Client: The target is the bacterial protein MutT.

Target sequence: MDLRVAAYAVIVDDEGRVLLAHWNEGRRAAWTLPGGGLEPGEDPADAARREVLEETGFHVELGDLLGIHSRVIPARQRITPGADAPLHTLRILYRARITGGRLRNEVGGSTDRAGWFPVAEIADLQHVQLVDIGLEMAGL

Starting minibinder: MTEKEIAAKPSWTSEDVVRLGQAVIKSGDLKLVEEYMRGARERGEKQYEQIFKAVYESVKAQQQ

Modelled complex:
């Protein structure tokens, strides 16, 4: 079984806006939660903090673990060259709050910008299902 | 299938890990999540063990 573990953060400001990152590696660009796959030996909490910093420019403190989600990506939809098996992904979602840094777009990574969006506006964005899952887990 | 029955399976799927993890996040049962961490280790599933370790640390932090 091909398996990938990833960690994501749900970050909401005092105005009810959610921090998203613009993923631009797939067939179609889309907004997603900041986060990504674990590096070898990396704890999920560290991965979430690292990816938020890389993708958005913010340092965070993690709060509650909101939940865990699994998704299977069929082999034909994988972006990895030569992939011939489905990819099982395990996604850990954390609540998080900003402790420092400033909004910055990632350079040279899988995302190309970050932004704040009121929850009500997310339906109008090109976004992945992970955003909807994370908002539901967070009670939004 | 109950969480006890899932935990007793000879091998776990990613969906099993989600089911067990969500249950202990909800219950806050630290002893049970330790059992799931050991269960993942005994099955040779390092990535599942990392998941249950994250659950353990989060639940423990909330109970301080």
């Amino acid at each position: 079984m091909d398996l990938r573990v990833a960690a994501y953060a749900v970050i909401v400001d005092d105005e009810g806006r959610v921090l998203l990152a613009h993923w631009n590696e797939g067939r179609r660009a889309a907004w997603t939660l900041p986060g990504g796959g674990l590096e070898p030996g990396e704890d999920p909490a560290d991965a979430a903090r690292r990816e938020v910093l890389e993708e958005t420019g913010f340092h965070v403190e993690l709060g509650d673990l909101l939940g865990i989600h699994s998704r299977v990506i069929p082999a034909r939809q994988r972006i990895t060259p030569g992939a011939d098996a489905p990819l099982h992904t395990l996604r850990i979602l954390y609540r998080a709050r900003i402790t420092g840094g400033r909004l910055r777009n990632e350079v040279g990574g899988s995302t190309d910008r970050a932004g704040w969006f009121p929850v009500a506006e997310i339906a109008d964005l090109q976004h992945v299902q992970l955003v909807d899952i994370g908002l539901e887990m967070a009670g939004l | 299938m109950t969480e006890k029955e899932i935990a007793a399976k000879p091998s776990w799927t990613s969906e099993d890990v989600v089911r067990l993890g969500q249950a202990v996040i909800k219950s806050g049962d630290l002893k049970l999540v330790e059992e799931y961490m050991r269960g993942a280790r005994e099955r040779g599933e390092k990535q599942y063990e990392q998941i249950f370790k994250a659950v353990y640390e989060s639940v423990k932090a909330q109970q301080q």

Consultant: All the structures and binding outcomes here are computed predictions, not measurements.

Client: The first step is Ile25Val in the binder. What happens?

Consultant: Computed binding goes down. Ile25, in the binder's second helix, rests against the target's Leu65 and Ile68. Valine is also hydrophobic but a carbon smaller, so it may fall short of that patch, though the variant has no reliable placement to confirm this. The starting design remains the template, the best design so far, on which each mutation is made.

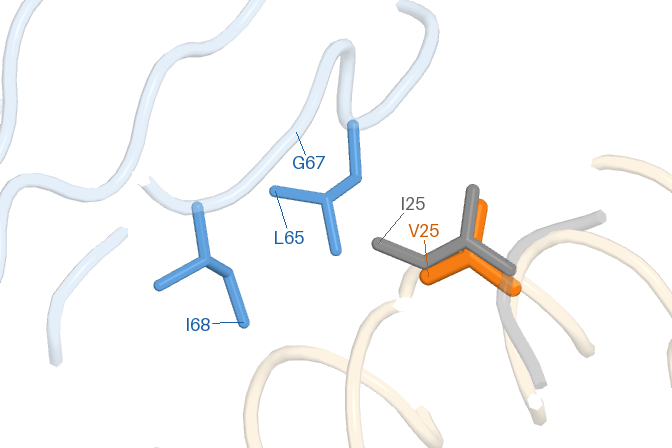
Ile25Val near target Leu65, Gly67 and Ile68, with the old side chain gray, the new one orange and target residues blue. Throughout, dashed lines are the polar contacts of just the one model drawn; the text follows the consensus of the predictions, so the two can differ.

Client: What about Ser14Gln?

Consultant: It lowers computed binding, so serine stays. Ser14, also in helix 2, sits against target Leu90. With glutamine, the binder's position becomes uncertain, perhaps because a longer polar side chain is hard to fit beside that leucine.

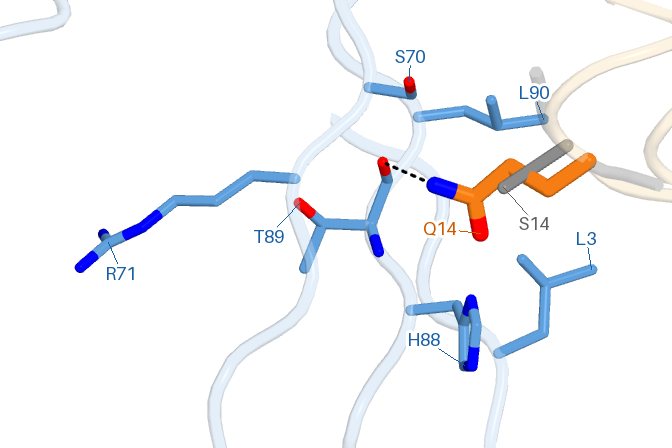
Ser14Gln with target Leu3, Ser70, His88 and Leu90.

Client: How does Gln62Arg fare?

Consultant: Computed binding goes up sharply, and this becomes the template. Gln62, in helix 4, hydrogen-bonds to target Asp64, whereas arginine only grazes it. Elsewhere, binder Ile25 gains contact with target Gly67. A positive charge near the aspartate may help, but no salt bridge appears, and the contacts don't explain so large a gain.

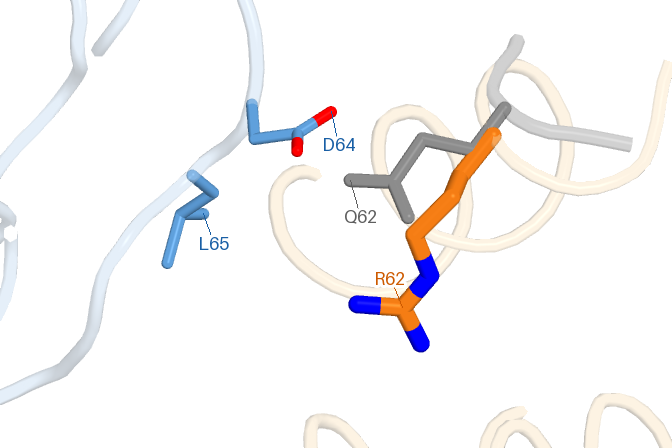
Gln62Arg beside target Asp64 and Leu65.

Client: With Arg62 in place, what does Ser58Ile do?

Consultant: Computed binding drops steeply. Ser58, in helix 4, lies against target Leu65 and hydrogen-bonds to its backbone. Isoleucine has no hydroxyl for that bond and adds branched bulk. Either could explain why no dependable complex is predicted, and the template keeps serine.

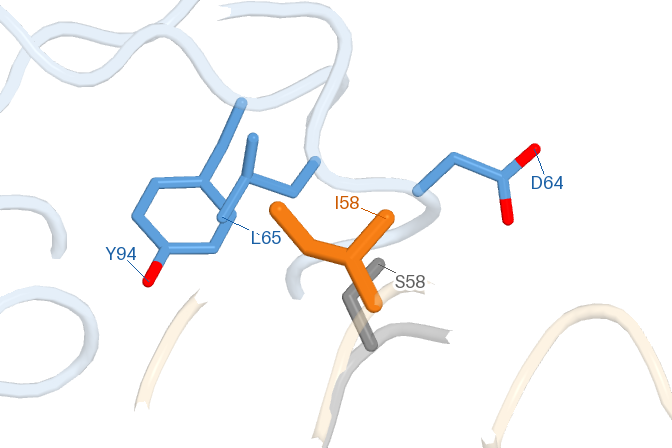
Ser58Ile laid onto the template's pose, with target Asp64, Leu65 and Tyr94.

Client: And Gln50Lys?

Consultant: Computed binding is about level, so the template stands. Gln50, in helix 4, hydrogen-bonds to the backbone of target Glu42 and leans on target Pro44. Lysine, also a long hydrogen-bond donor, does both, and its charge brings no evident benefit.

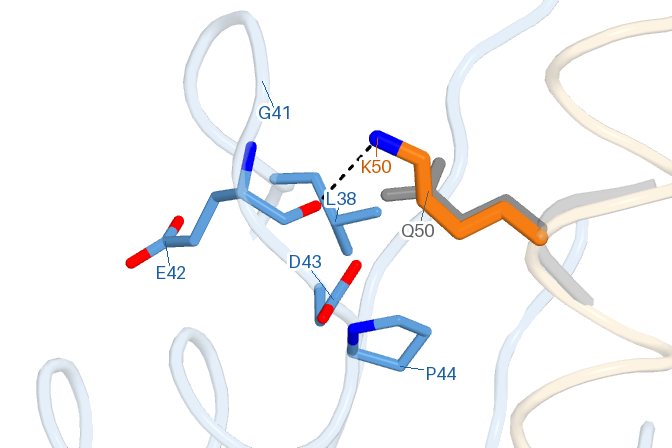
Gln50Lys with target Glu42, Asp43 and Pro44.

Client: What comes of Ala54Lys?

Consultant: A large fall in computed binding, so it is dropped. The methyl group of Ala54, in helix 4, meets the ring of target Pro44. The lysine variant cannot be placed with confidence, which suggests that this spot has no room for a long, charged side chain.

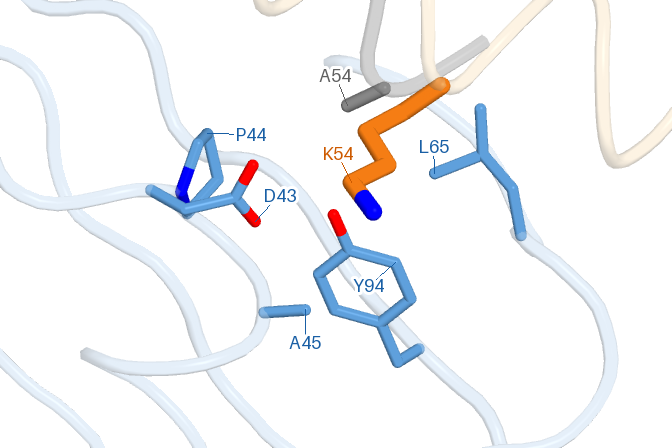
Ala54Lys near target Asp43, Pro44, Leu65 and Tyr94.

Client: And Ala54Ile, at the same position?

Consultant: Computed binding again goes far down. Alanine's contact with target Pro44 gives way to an uncertain arrangement. Since a hydrophobic replacement suffers just as a charged one does, size is the likely problem. Alanine stays.

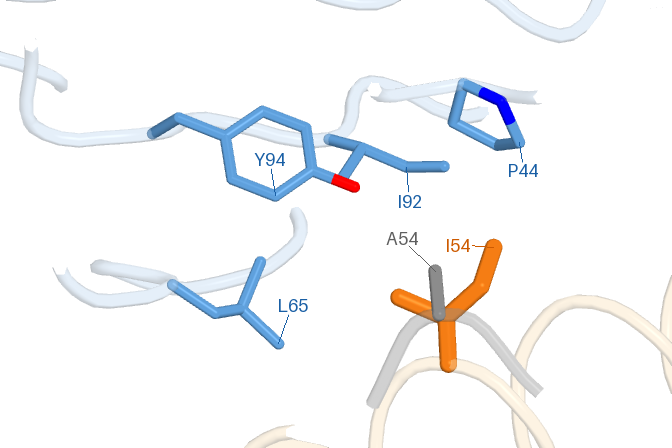
Ala54Ile near target Pro44, Leu65, Ile92 and Tyr94.

Client: What does Gln50Leu give?

Consultant: Little change in computed binding, and it isn't adopted. Leucine loses the backbone hydrogen bond to target Glu42 and only brushes that residue and the target's Leu38, Asp43 and Pro44. Meanwhile, binder Lys53 regains a salt bridge to target Asp43 that the starting design had. That may compensate, or the hydrogen bond may simply matter little.

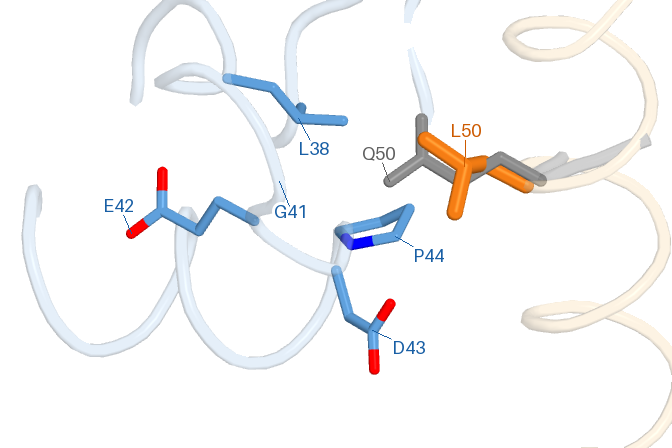
Gln50Leu with target Leu38, Glu42, Asp43 and Pro44.

Client: How about Gln22Phe?

Consultant: That sends computed binding down a long way. In the template, Gln22 of helix 2 touches target Gly67 and hydrogen-bonds to the backbone of target Ile68. Phenylalanine yields no trustworthy pose, plausibly because its bulky ring offers that backbone no polar partner. The template is unchanged.

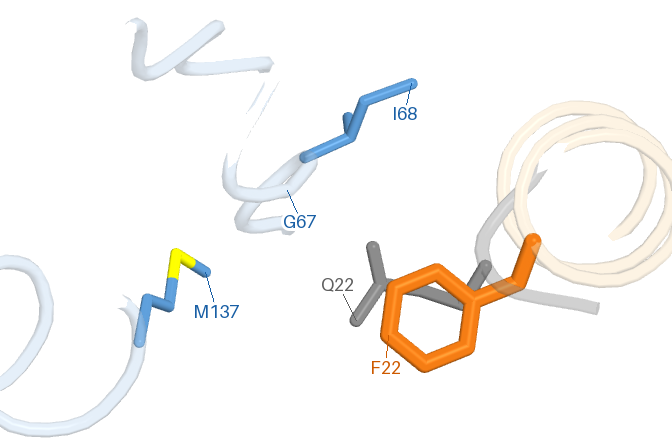
Gln22Phe beside target Gly67, Ile68 and Met137.

Client: What happens with Glu15Lys?

Consultant: Computed binding falls heavily, so glutamate is kept. This helix 2 position makes only glancing contact with target Ser70, before and after, so the contacts don't account for the loss. Reversing the charge might disturb longer-range electrostatics or the binder's own helix.

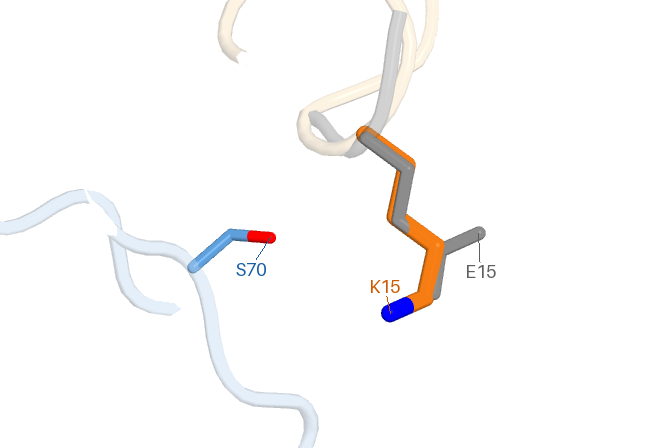
Glu15Lys near target Ser70.

Client: And Ser58Met?

Consultant: Computed binding is much lower, and serine stays. Methionine cannot reproduce serine's hydrogen bond to the backbone of target Leu65, and the variant has no settled placement. As methionine is flexible and unbranched, isoleucine's branching was probably not the whole problem. The site seems to need small size, a hydroxyl, or both.

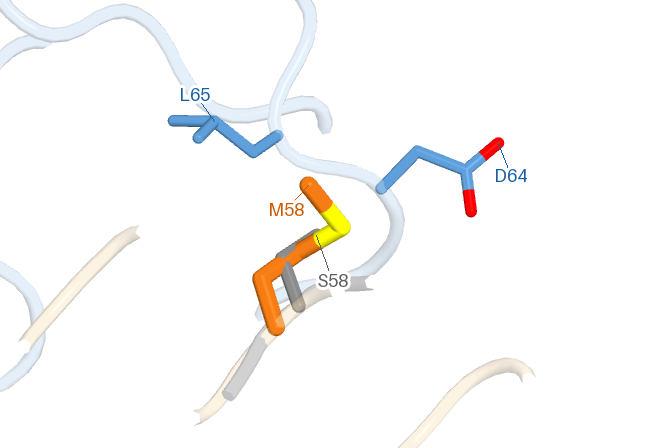
Ser58Met beside target Asp64 and Leu65.

Client: What is the effect of Val55Phe?

Consultant: It takes computed binding sharply down and is discarded. Val55, in helix 4, scarcely reaches target Leu65 and Ile68, while phenylalanine presses against both and against target Ile92. But other contacts vanish: binder Ile25 with target Ile68, binder Gln47 with target Val5, and binder Gln50 with target Pro44. The ring may act as a wedge, gaining local contact while lifting other parts of the binder away.

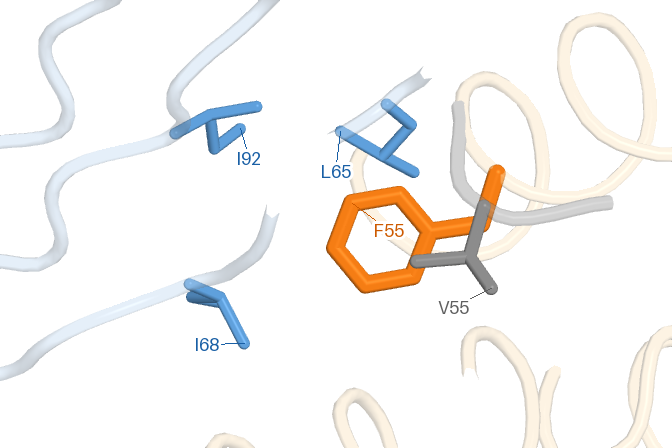
Val55Phe with target Leu65, Ile68 and Ile92.

Client: Where does Gln22Val lead?

Consultant: To a large drop in computed binding, leaving the template as it is. Glutamine's hydrogen bond to the backbone of target Ile68 is impossible for valine's side chain, and no convincing complex emerges. Small and large nonpolar residues both lose here, which points to the missing amide more than to size.

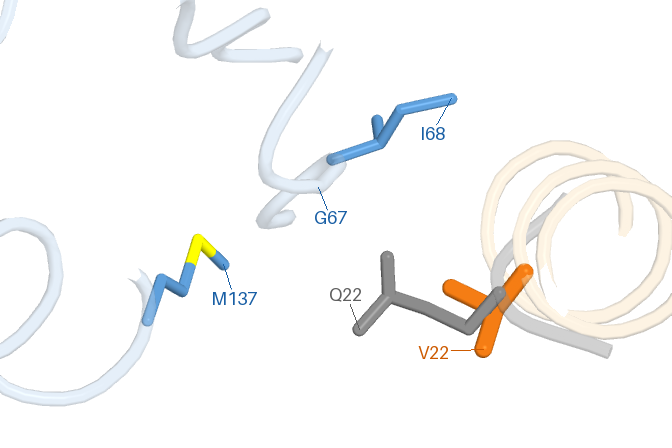
Gln22Val beside target Gly67, Ile68 and Met137.

Client: How does Glu15His turn out?

Consultant: Computed binding goes down a great deal. Histidine forms a hydrogen bond to target Ser70, which glutamate hardly touches, so the contacts again leave the loss unexplained. Both histidine and lysine remove a negative charge, and that may be what matters. Glu15 is retained.

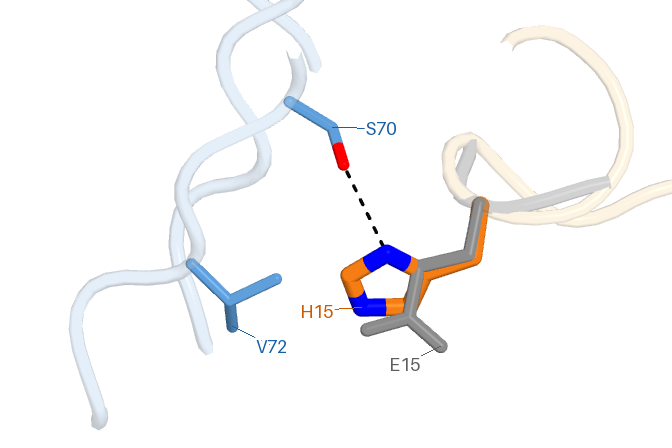
Glu15His near target Ser70 and Val72.

Client: What about Ser14Trp?

Consultant: Computed binding plunges, and serine remains. Where serine fits against target Leu90, tryptophan leaves the binding mode unresolved. An aromatic ring can suit a leucine neighbor, but this step and the glutamine result together suggest that space is short.

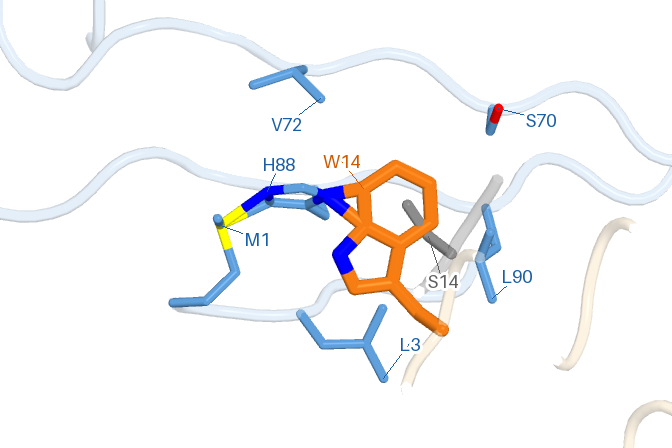
Ser14Trp with target Met1, Leu3, His88 and Leu90.

Client: And Gln22Asn?

Consultant: Computed binding goes up, and Asn22 joins Arg62 in the template. Asparagine keeps the hydrogen bond to the backbone of target Ile68, and now nestles against that residue instead of target Gly67. It carries the same amide on a shorter arm, which may fit more closely or give up less freedom on binding. That agrees with the losses for phenylalanine and valine, which lack the amide.

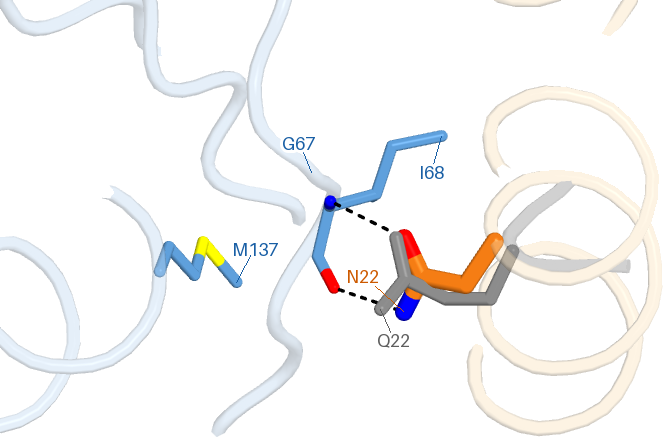
Gln22Asn beside target Gly67, Ile68 and Met137.

Client: On that template, what does Val55Met do?

Consultant: Computed binding declines steeply, so valine is kept. Methionine turns a faint contact with target Ile68 into a full one, but binder Ile25 loses its own contact with that residue. Phenylalanine had the same side effect, so larger residues here may compete with Ile25 for the same surface.

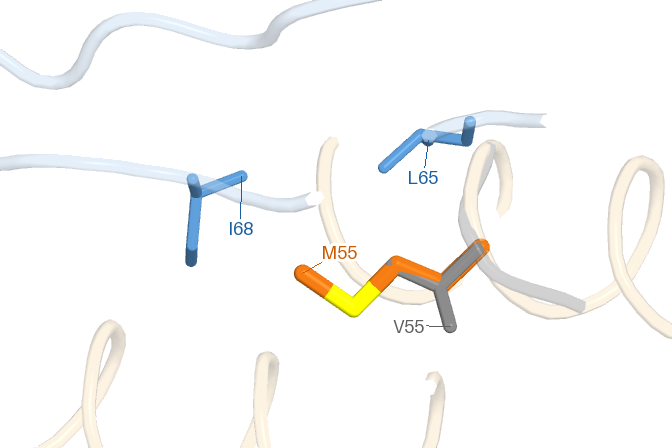
Val55Met with target Leu65 and Ile68.

Client: What does Gln47Asp change?

Consultant: Computed binding holds roughly steady, and the template keeps glutamine. Either residue at this helix 4 position lies against target Leu3 and Val5, so the contact appears to tolerate a shorter side chain and a negative charge.

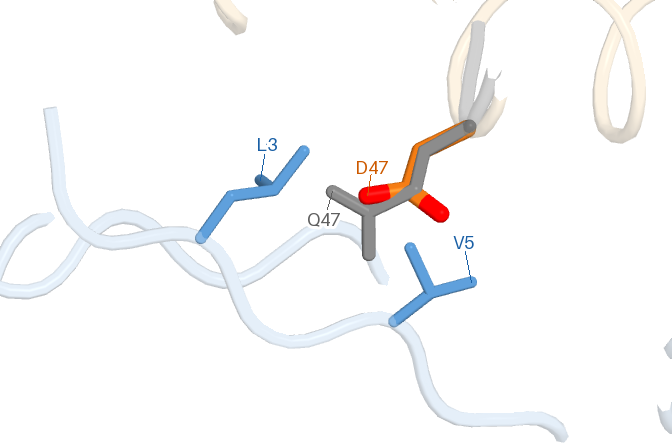
Gln47Asp beside target Leu3 and Val5.

Client: Which design is best overall?

Consultant: The one carrying Gln22Asn/Gln62Arg. Its computed binding is far above that of the starting design, and its interface is predicted with confidence.

Final sequence: MTEKEIAAKPSWTSEDVVRLGNAVIKSGDLKLVEEYMRGARERGEKQYEQIFKAVYESVKARQQ

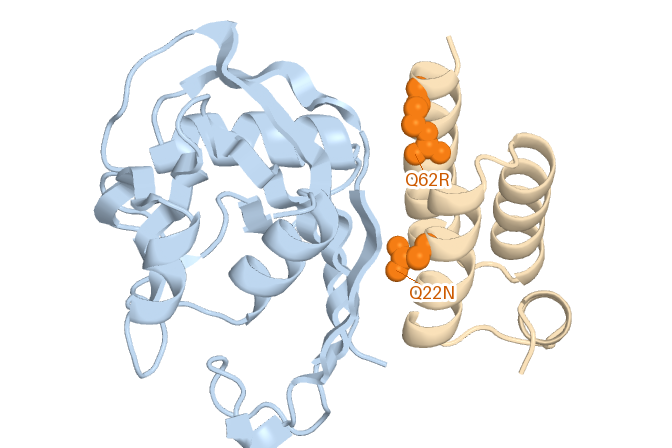
The whole final complex, with the target pale blue, the binder pale orange and the Gln22Asn/Gln62Arg side chains as orange spheres.

Client: So what does this target want from a binder?

Consultant: The predictions favor two helices laying hydrophobic side chains across the target's strands. From binder helix 2, Val17 meets target Leu90, Val18 covers target Ile68, His69 and Ser70, and Ile25, which does better than valine, covers target Leu65, Gly67 and Ile68. From helix 4, Tyr48 meets target Leu3 and Leu90, and Ile51 meets target Val5, Ile92 and Leu90. Of these binder positions only 25 was varied, so the others' roles rest on modelled contacts alone.

Around that patch, the predictions favor short polar side chains that hydrogen-bond to the target's backbone: binder Asn22 to Ile68, and binder Ser58 to Leu65. They also favor arginine at binder position 62, near target Asp64, and glutamate at 15, though the contacts explain neither preference. Positions 47 and 50 accept the replacements tried, with no clear gain.

They disfavor nonpolar residues at binder positions 22 and 58, and extra bulk at Ser14, Ala54 and Val55. On this surface, a larger side chain that adds contacts of its own can still lower computed binding, apparently by costing other residues theirs.